# A helical minibinder against Coxiella ribosome hibernation promoting factor

The binder covered a largely helical surface of the ribosome hibernation promoting factor from Coxiella. There, a nonpolar patch and a tyrosine lay between a basic ridge and a loop bearing an aspartate. All structures and binding outcomes described here were predicted by computation, and none was measured.

Target sequence: MHIQMTGQGVDISPALRELTEKKLHRIQPCRDEISNIHIIFHINKLKKIVDANVKLPGSTINAQAESDDMYKTVDLLMHKLETQLSKYKAKKGDHR

Starting binder: SADEEALRIMIEAFREASPEEAPYIVDFLAEDFEEAAERGGERDRRLREFFEEMRRDPYAFVRRRAREVLREVQ

Here is the predicted structure of the unmutated complex.
Amino acid sequence: MHIQMTGQGVDISPALRELTEKKLHRIQPCRDEISNIHIIFHINKLKKIVDANVKLPGSTINAQAESDDMYKTVDLLMHKLETQLSKYKAKKGDHR
Amino acid sequence: SADEEALRIMIEAFREASPEEAPYIVDFLAEDFEEAAERGGERDRRLREFFEEMRRDPYAFVRRRAREVLREVQ
């Protein structure tokens, strides 16, 4: 899995990068099917926003979270990604 | 090593954290400690020392998390 992180108008601190990267490596389900993840950090007024684009075989997942704190936003984003990955797994899997 | 630098970065981030940031950073460090304690070694010792200090942290949520994780990794 290849991870790319971009800050749009914000700097990504070493701590934010480390925490985000470790959480992405622990993500489930379907972690081994993910080829690329692009994380974009940005701020709109007081909102701390994180976007994710996740490349899977035959599919792309996009998710976004926002809150008043960037670490909280990363945590919210991970929950959203796990939900969407569960939906991807259910759609992909024929119950054989 | 890269693992040692990453740990230093996260501990320093906790020490500089705002009240809004601190719960997410300490929870991350606690999860990291659970993994490190299974393997033992230097990361286990450093995180164990850190959480032993956090038992006396000024914030109740930090003290509670420290007591919880230290109990879990015994």
């Amino acid at each position: 899995m290849h991870i790319q992180m971009t800050g749009q108008g914000v700097d990504i601190s070493p701590a934010l990068r480390e925490l985000t990267e470790k959480k992405l490596h622990r993500i489930q389900p379907c972690r081994d099917e993910i080829s690329n993840i692009h994380i974009i950090f940005h701020i709109n007024k007081l909102k701390k926003i994180v976007d994710a684009n996740v490349k899977l075989p035959g599919s792309t997942i996009n998710a976004q979270a926002e809150s008043d704190d960037m670490y909280k936003t990363v945590d919210l984003l991970m929950h959203k990604l796990e939900t969407q990955l569960s939906k991807y797994k259910a759609k992909k899997g024929d119950h054989r | 090593s890269a693992d040692e630098e990453a740990l230093r970065i996260m501990i320093e981030a906790f020490r500089e954290a705002s009240p809004e940031e601190a719960p997410y950073i300490v929870d991350f460090l606690a999860e990291d400690f659970e993994e490190a304690a299974e393997r033992g070694g230097e990361r286990d010792r450093r995180l164990r020392e850190f959480f032993e200090e956090m038992r006396r942290d000024p914030y109740a949520f930090v003290r509670r998390r420290a007591r919880e994780v230290l109990r879990e990794v015994q």

The binder's first helix lay against target P14, A15, E18 and L19. Its second ran from target D69, Y71 and K72 across L19 to the ridge at K22 and R26. Each variant was made from the running best and compared with it. Mutated positions always belong to the binder.

## The nonpolar patch and its borders

The first variant combined I to L at position 25, E to L at 31 and R to A at 43. I25 had packed on target Y71, E31 had formed a salt bridge with target R26, and R43 had sat near target K22. Predicted binding after these mutations was far weaker. No reliable pose emerged, although altered packing and a lost charge pair may have outweighed any relief of repulsion.

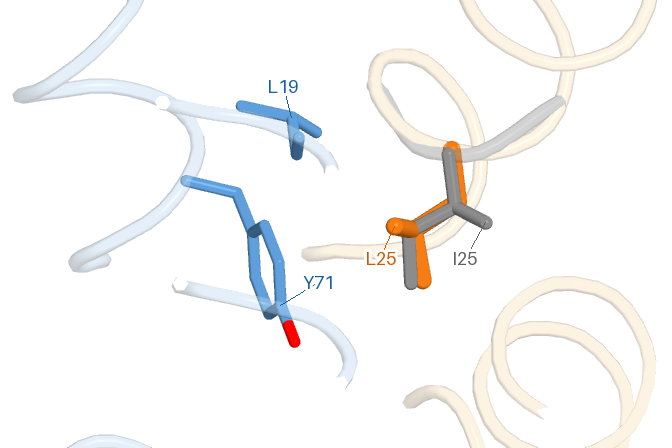
I to L at position 25 beside target L19 and Y71, with the old side chain gray, the new one orange and target residues blue. Dashes in these pictures mark polar contacts in a single prediction; a bond that most other predictions lack is treated as absent in the text.

The next changed A to K at position 6, I to G at 9 and M to L at 10. A6 had touched target E18, I9 target P14 and A15, and M10 target A15, E18 and L19. Together, the mutations appeared to disfavor modelled binding strongly. The binder could not be placed with confidence, perhaps partly because glycine removes packing surface and loosens helices.

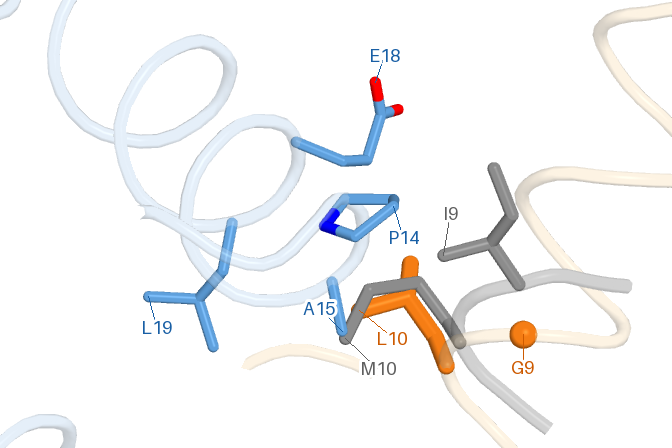
M to L at position 10 and I to G at 9, with target P14, A15, E18 and L19.

A to N at position 6 and F to I at 28 replaced residues resting on target E18 and on target L19 and K22, respectively. The pair greatly weakened predicted binding and left the pose uncertain. Isoleucine may have been unable to cover the surface under the ring.

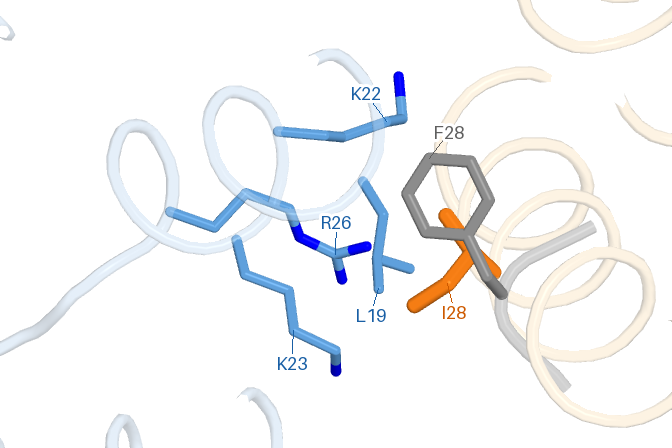
F to I at position 28, with target L19, K22, K23 and R26.

E to N at position 21 came with E to Y at 31 and E to W at 35. E21 had touched target Y71 near D69, while the other glutamates had paired with target R26. Computed binding was much weaker, with no dependable pose. Aromatic rings probably made poor substitutes for acids facing the ridge.

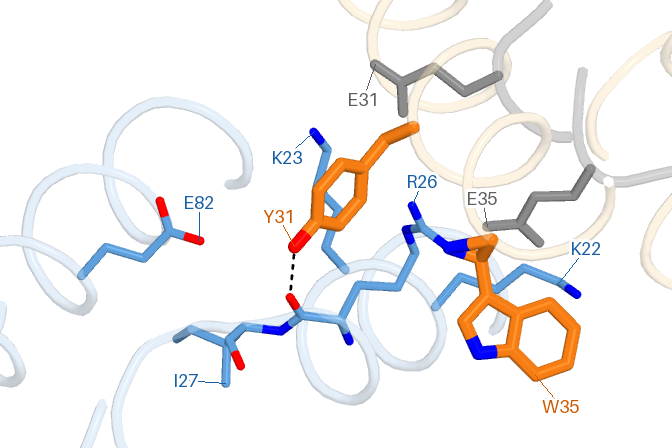
E to Y at position 31 and E to W at 35, with target residues including K22, K23 and R26.

Another variant joined A to S at position 2, I to F at 25 and Y to K at 59. Only I25 had made steady contact, with target Y71. This set appeared to disfavor predicted binding. F25 reached target A15 and L19 as well as Y71, binder D32 gained a salt bridge to target R26, and S2 and K59 made no steady contact. These contacts did not explain the decline.

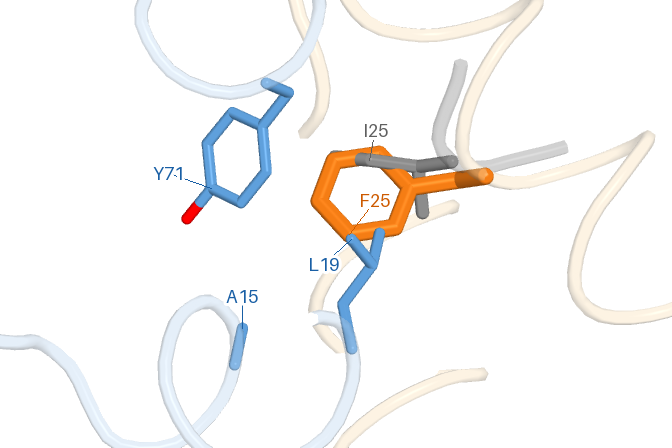
I to F at position 25, with target A15, L19 and Y71.

M to V at position 10, E to D at 21 and E to L at 35 altered residues touching the target's patch around L19, its Y71 and its R26, respectively. They sharply weakened modelled binding. No pose was trustworthy, but valine's shorter reach and the loss of an acid were plausible causes.

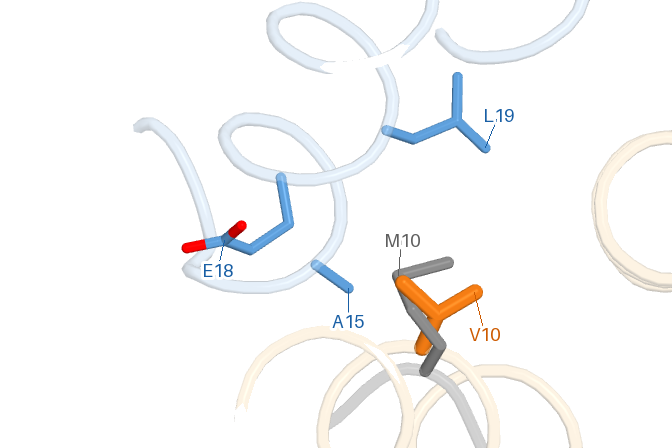
M to V at position 10, with target A15, E18 and L19.

I to F at position 9, Y to F at 24 and D to Y at 32 followed. I9 had lain on target P14 and A15, Y24 on target Y71 and K72, and D32 had paired with target K22. Expected binding was far weaker. Without a credible pose, added bulk, a missing hydroxyl and lost charge all remained possible reasons.

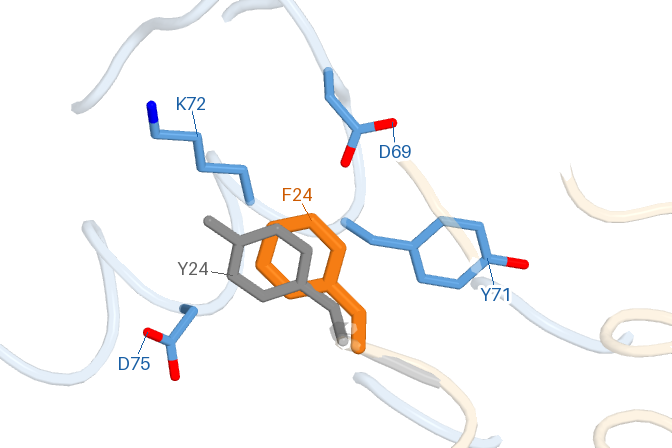
Y to F at position 24, overlaid on the earlier pose, with target D69, Y71, K72 and D75.

## The rim near the acidic loop

Still on the starting design, A to G at position 6 was combined with E to A at 20 and R to G at 56. A6 had packed on target E18, E20 had grazed target D69, and R56 had lacked steady contact. The combination appeared to favor predicted binding and became the running best. G6 and A20 only brushed those partners, and G56 had none. Binder D3 and D32 gained salt bridges to target K22 and R26, respectively, and binder F28 reached target K23. Removing an acid near D69 may have helped.

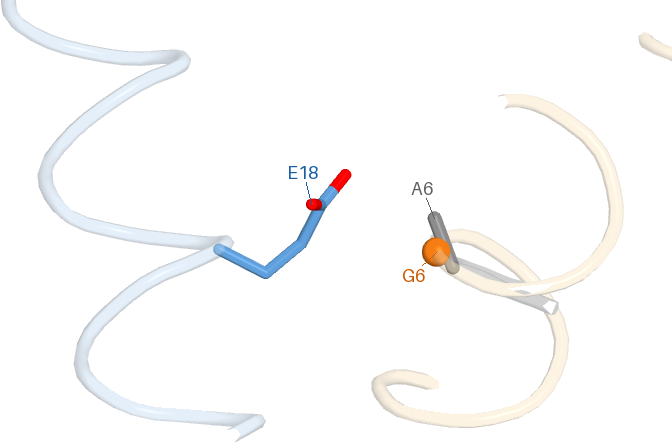
A to G at position 6, with target E18.

Next came D to E at position 3, E to S at 21 and R to K at 43. D3 had paired with target K22, while E21 and R43 had faced like charges at target D69 and K22. The mutations strengthened modelled binding and were carried forward. S21 hydrogen-bonded to D69 and kept the contact with target Y71, and binder A20 settled against D69. Exchanging repulsion for a hydrogen bond probably outweighed E3 losing steady contact and K43 lying near target K22 and R26.

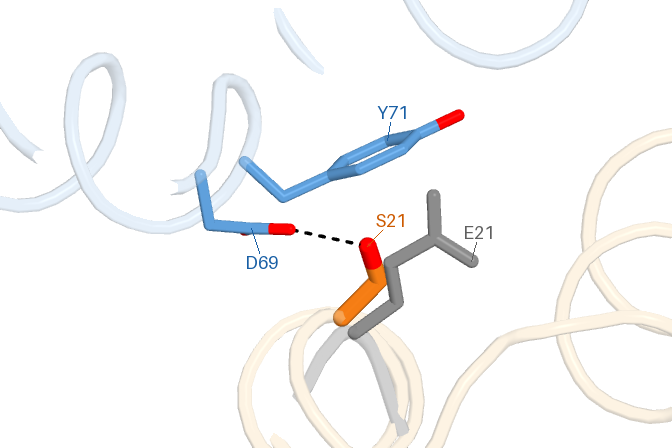
E to S at position 21, with target D69 and Y71.

## The second helix and its flanks

Y to Q at position 24, F to E at 28 and D to G at 32 were tried together. Y24 had covered target Y71, K72 and D75, F28 target L19, K22 and K23, and D32 had paired with target R26. Predicted binding was far weaker, and the pose was unresolved. Losing aromatic packing along with a salt bridge was a likely cause.

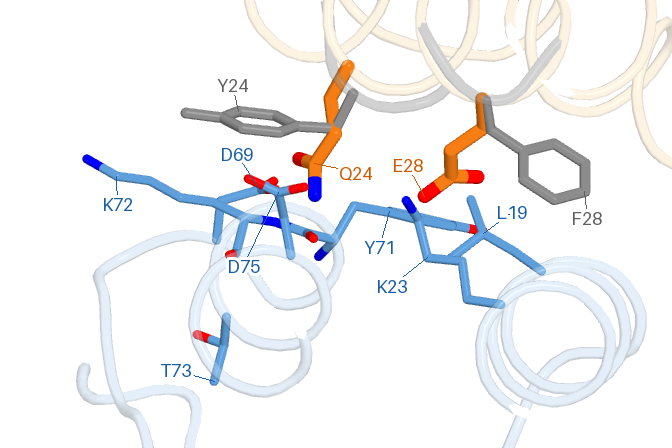
Y to Q at position 24 and F to E at 28, overlaid on the earlier pose, with target residues including L19, K23, Y71 and K72.

I to V at position 25, D to Y at 32 and K to Y at 43 replaced a contact with target Y71, a salt bridge to target R26 and a positive charge beside the ridge. Jointly, they appeared to disfavor computed binding heavily. V25 still touched Y71, Y32 merely skimmed target K22 and R26, and Y43 had no steady partner. Although binder E31 gained a bridge to R26, losing the acid at 32 may have cost more.

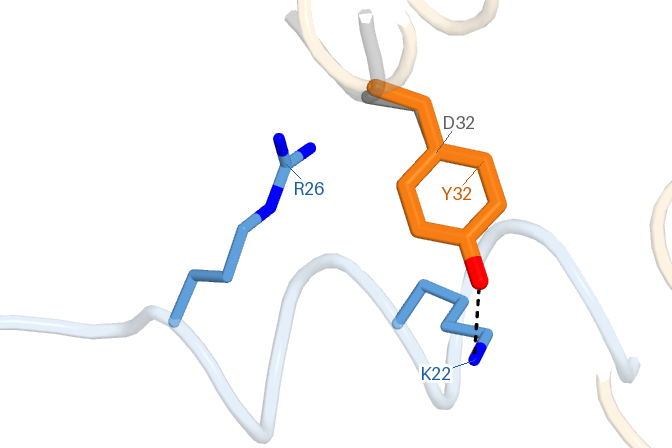
D to Y at position 32, with target K22 and R26.

Y to F at position 24, I to F at 25 and D to Y at 32 changed the packing around target Y71 and the partner of target R26. They greatly weakened predicted binding, leaving no convincing pose. Every variant with Y32 had fared poorly, which suggested a need for the acid, though none isolated it.

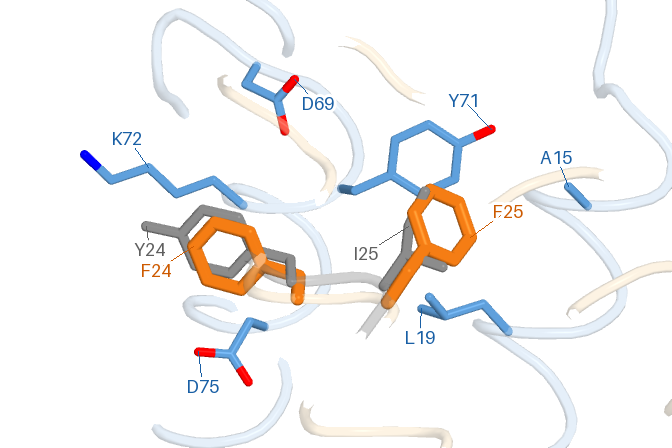
Y to F at position 24 and I to F at 25, with target residues including L19, Y71, K72 and D75.

A to E at position 20, S to E at 21 and K to R at 43 restored starting residues. A20 and S21 had engaged target D69, and K43 had bordered the ridge. Modelled binding afterwards was much weaker. E20 hardly touched D69, E21 brought its charge close to it, R43 stayed near target K22, and binder E31 lost a bridge to target K23. Renewed repulsion at the loop seemed the likeliest reason.

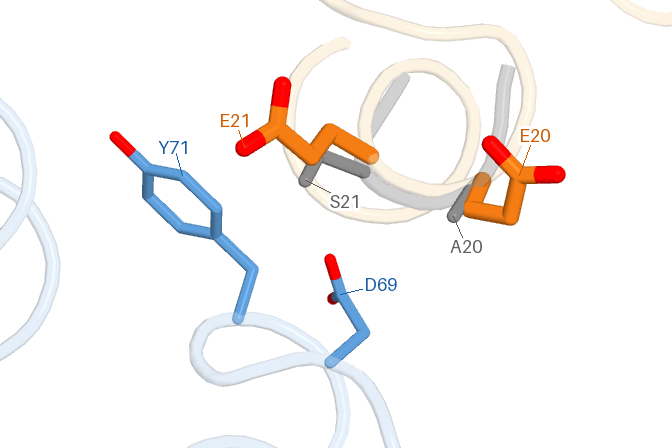
S to E at position 21 and A to E at 20, with target D69 and Y71.

D to E at position 32 accompanied Y to R at 59. D32 had paired with target R26, whereas Y59 had no steady partner. The pair appeared to favor predicted binding and entered the running best. E32 bridged target K22 and R26, binder E31 gained a bridge to R26, and binder K43 no longer lay close to that arginine. As R59 made no steady contact, glutamate's longer reach was the more plausible explanation.

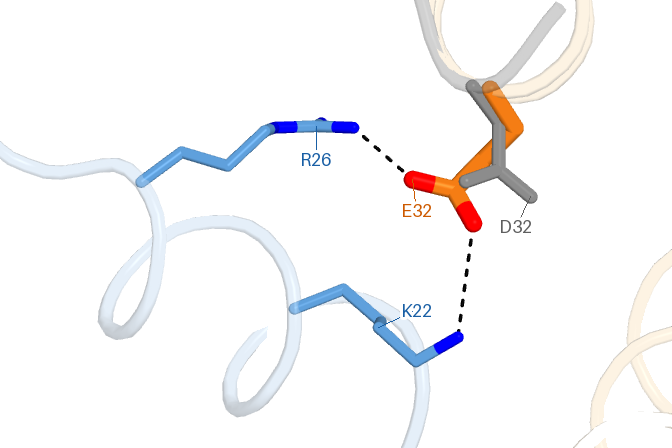
D to E at position 32, with target K22 and R26.

I to D at position 25, F to T at 28 and E to D at 32 altered residues contacting target Y71, L19 and the ridge. They severely weakened expected binding. The pose was uncertain, but small polar side chains probably suited the nonpolar patch badly.

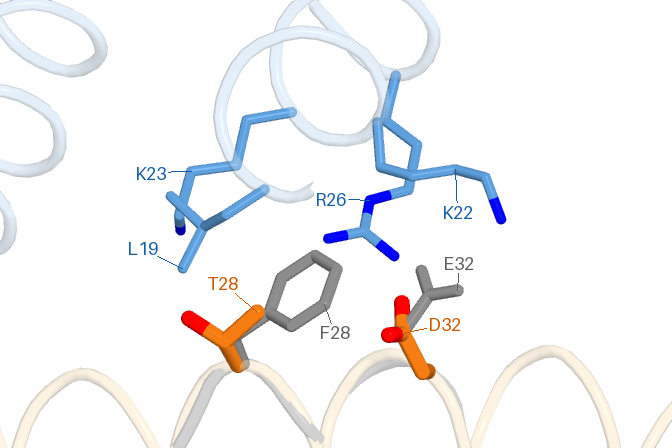
F to T at position 28 and E to D at 32, overlaid on the earlier pose, with target L19, K22, K23 and R26.

G to A at position 6 and A to Q at 20 replaced residues that had brushed target E18 and packed on target D69. Predicted binding was about the same, so the running best stood. A6 packed on E18 and Q20 on D69, suggesting some tolerance for these neutral side chains at the rim.

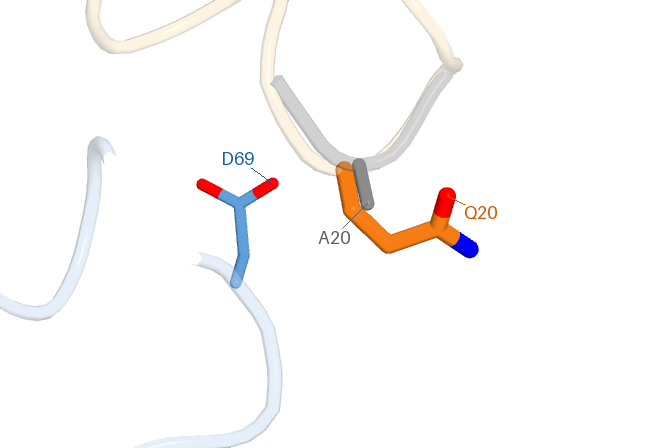
A to Q at position 20, with target D69.

Y to D at position 24, I to K at 25 and E to D at 35 changed the residues around target Y71 and a glancing contact with target R26. As a group, they appeared to disfavor modelled binding strongly. No reliable pose was found, possibly because charged groups had replaced the packing against Y71.

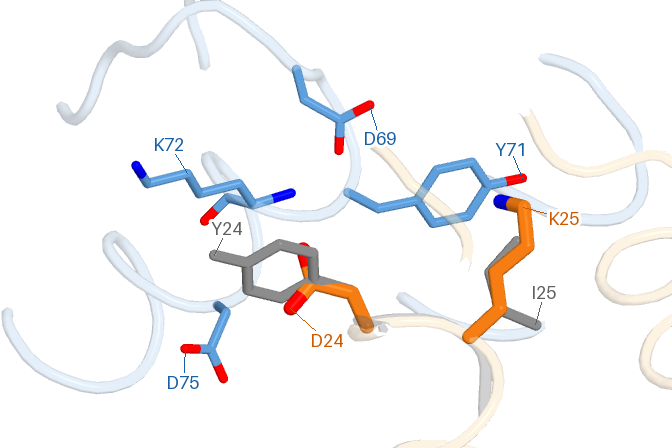
Y to D at position 24 and I to K at 25, overlaid on the earlier pose, with target D69, Y71, K72 and D75.

## The interface as a whole

The best design carried E3, G6, A20, S21, E32, K43, G56 and R59. It was predicted to bind far better than the start, with a confidently modelled interface.

Final binder: SAEEEGLRIMIEAFREASPASAPYIVDFLAEEFEEAAERGGEKDRRLREFFEEMRGDPRAFVRRRAREVLREVQ

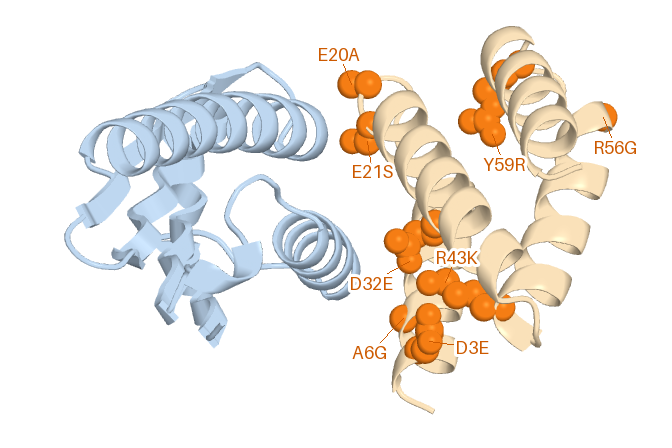
The final complex, with the target pale blue, the binder pale orange and side chains differing from the start as orange spheres.

The predictions favored a nonpolar center, with binder I9 and M10 on the target helix from P14 to L19, binder Y24 and I25 on target Y71, and binder F28 across target L19, K22 and K23. Beside target D69, they favored neutral residues: alanine or glutamine at position 20 and a hydrogen-bonding serine at 21. Facing target K22, K23 and R26, they favored glutamates at 31 and 32.

They disfavored variants that put acids beside D69, removed acids facing the ridge, or made the central side chains smaller or charged, and even nonpolar replacements for I25 appeared only in poorer variants. Because mutations always came in groups, these preferences for individual positions remained inferences.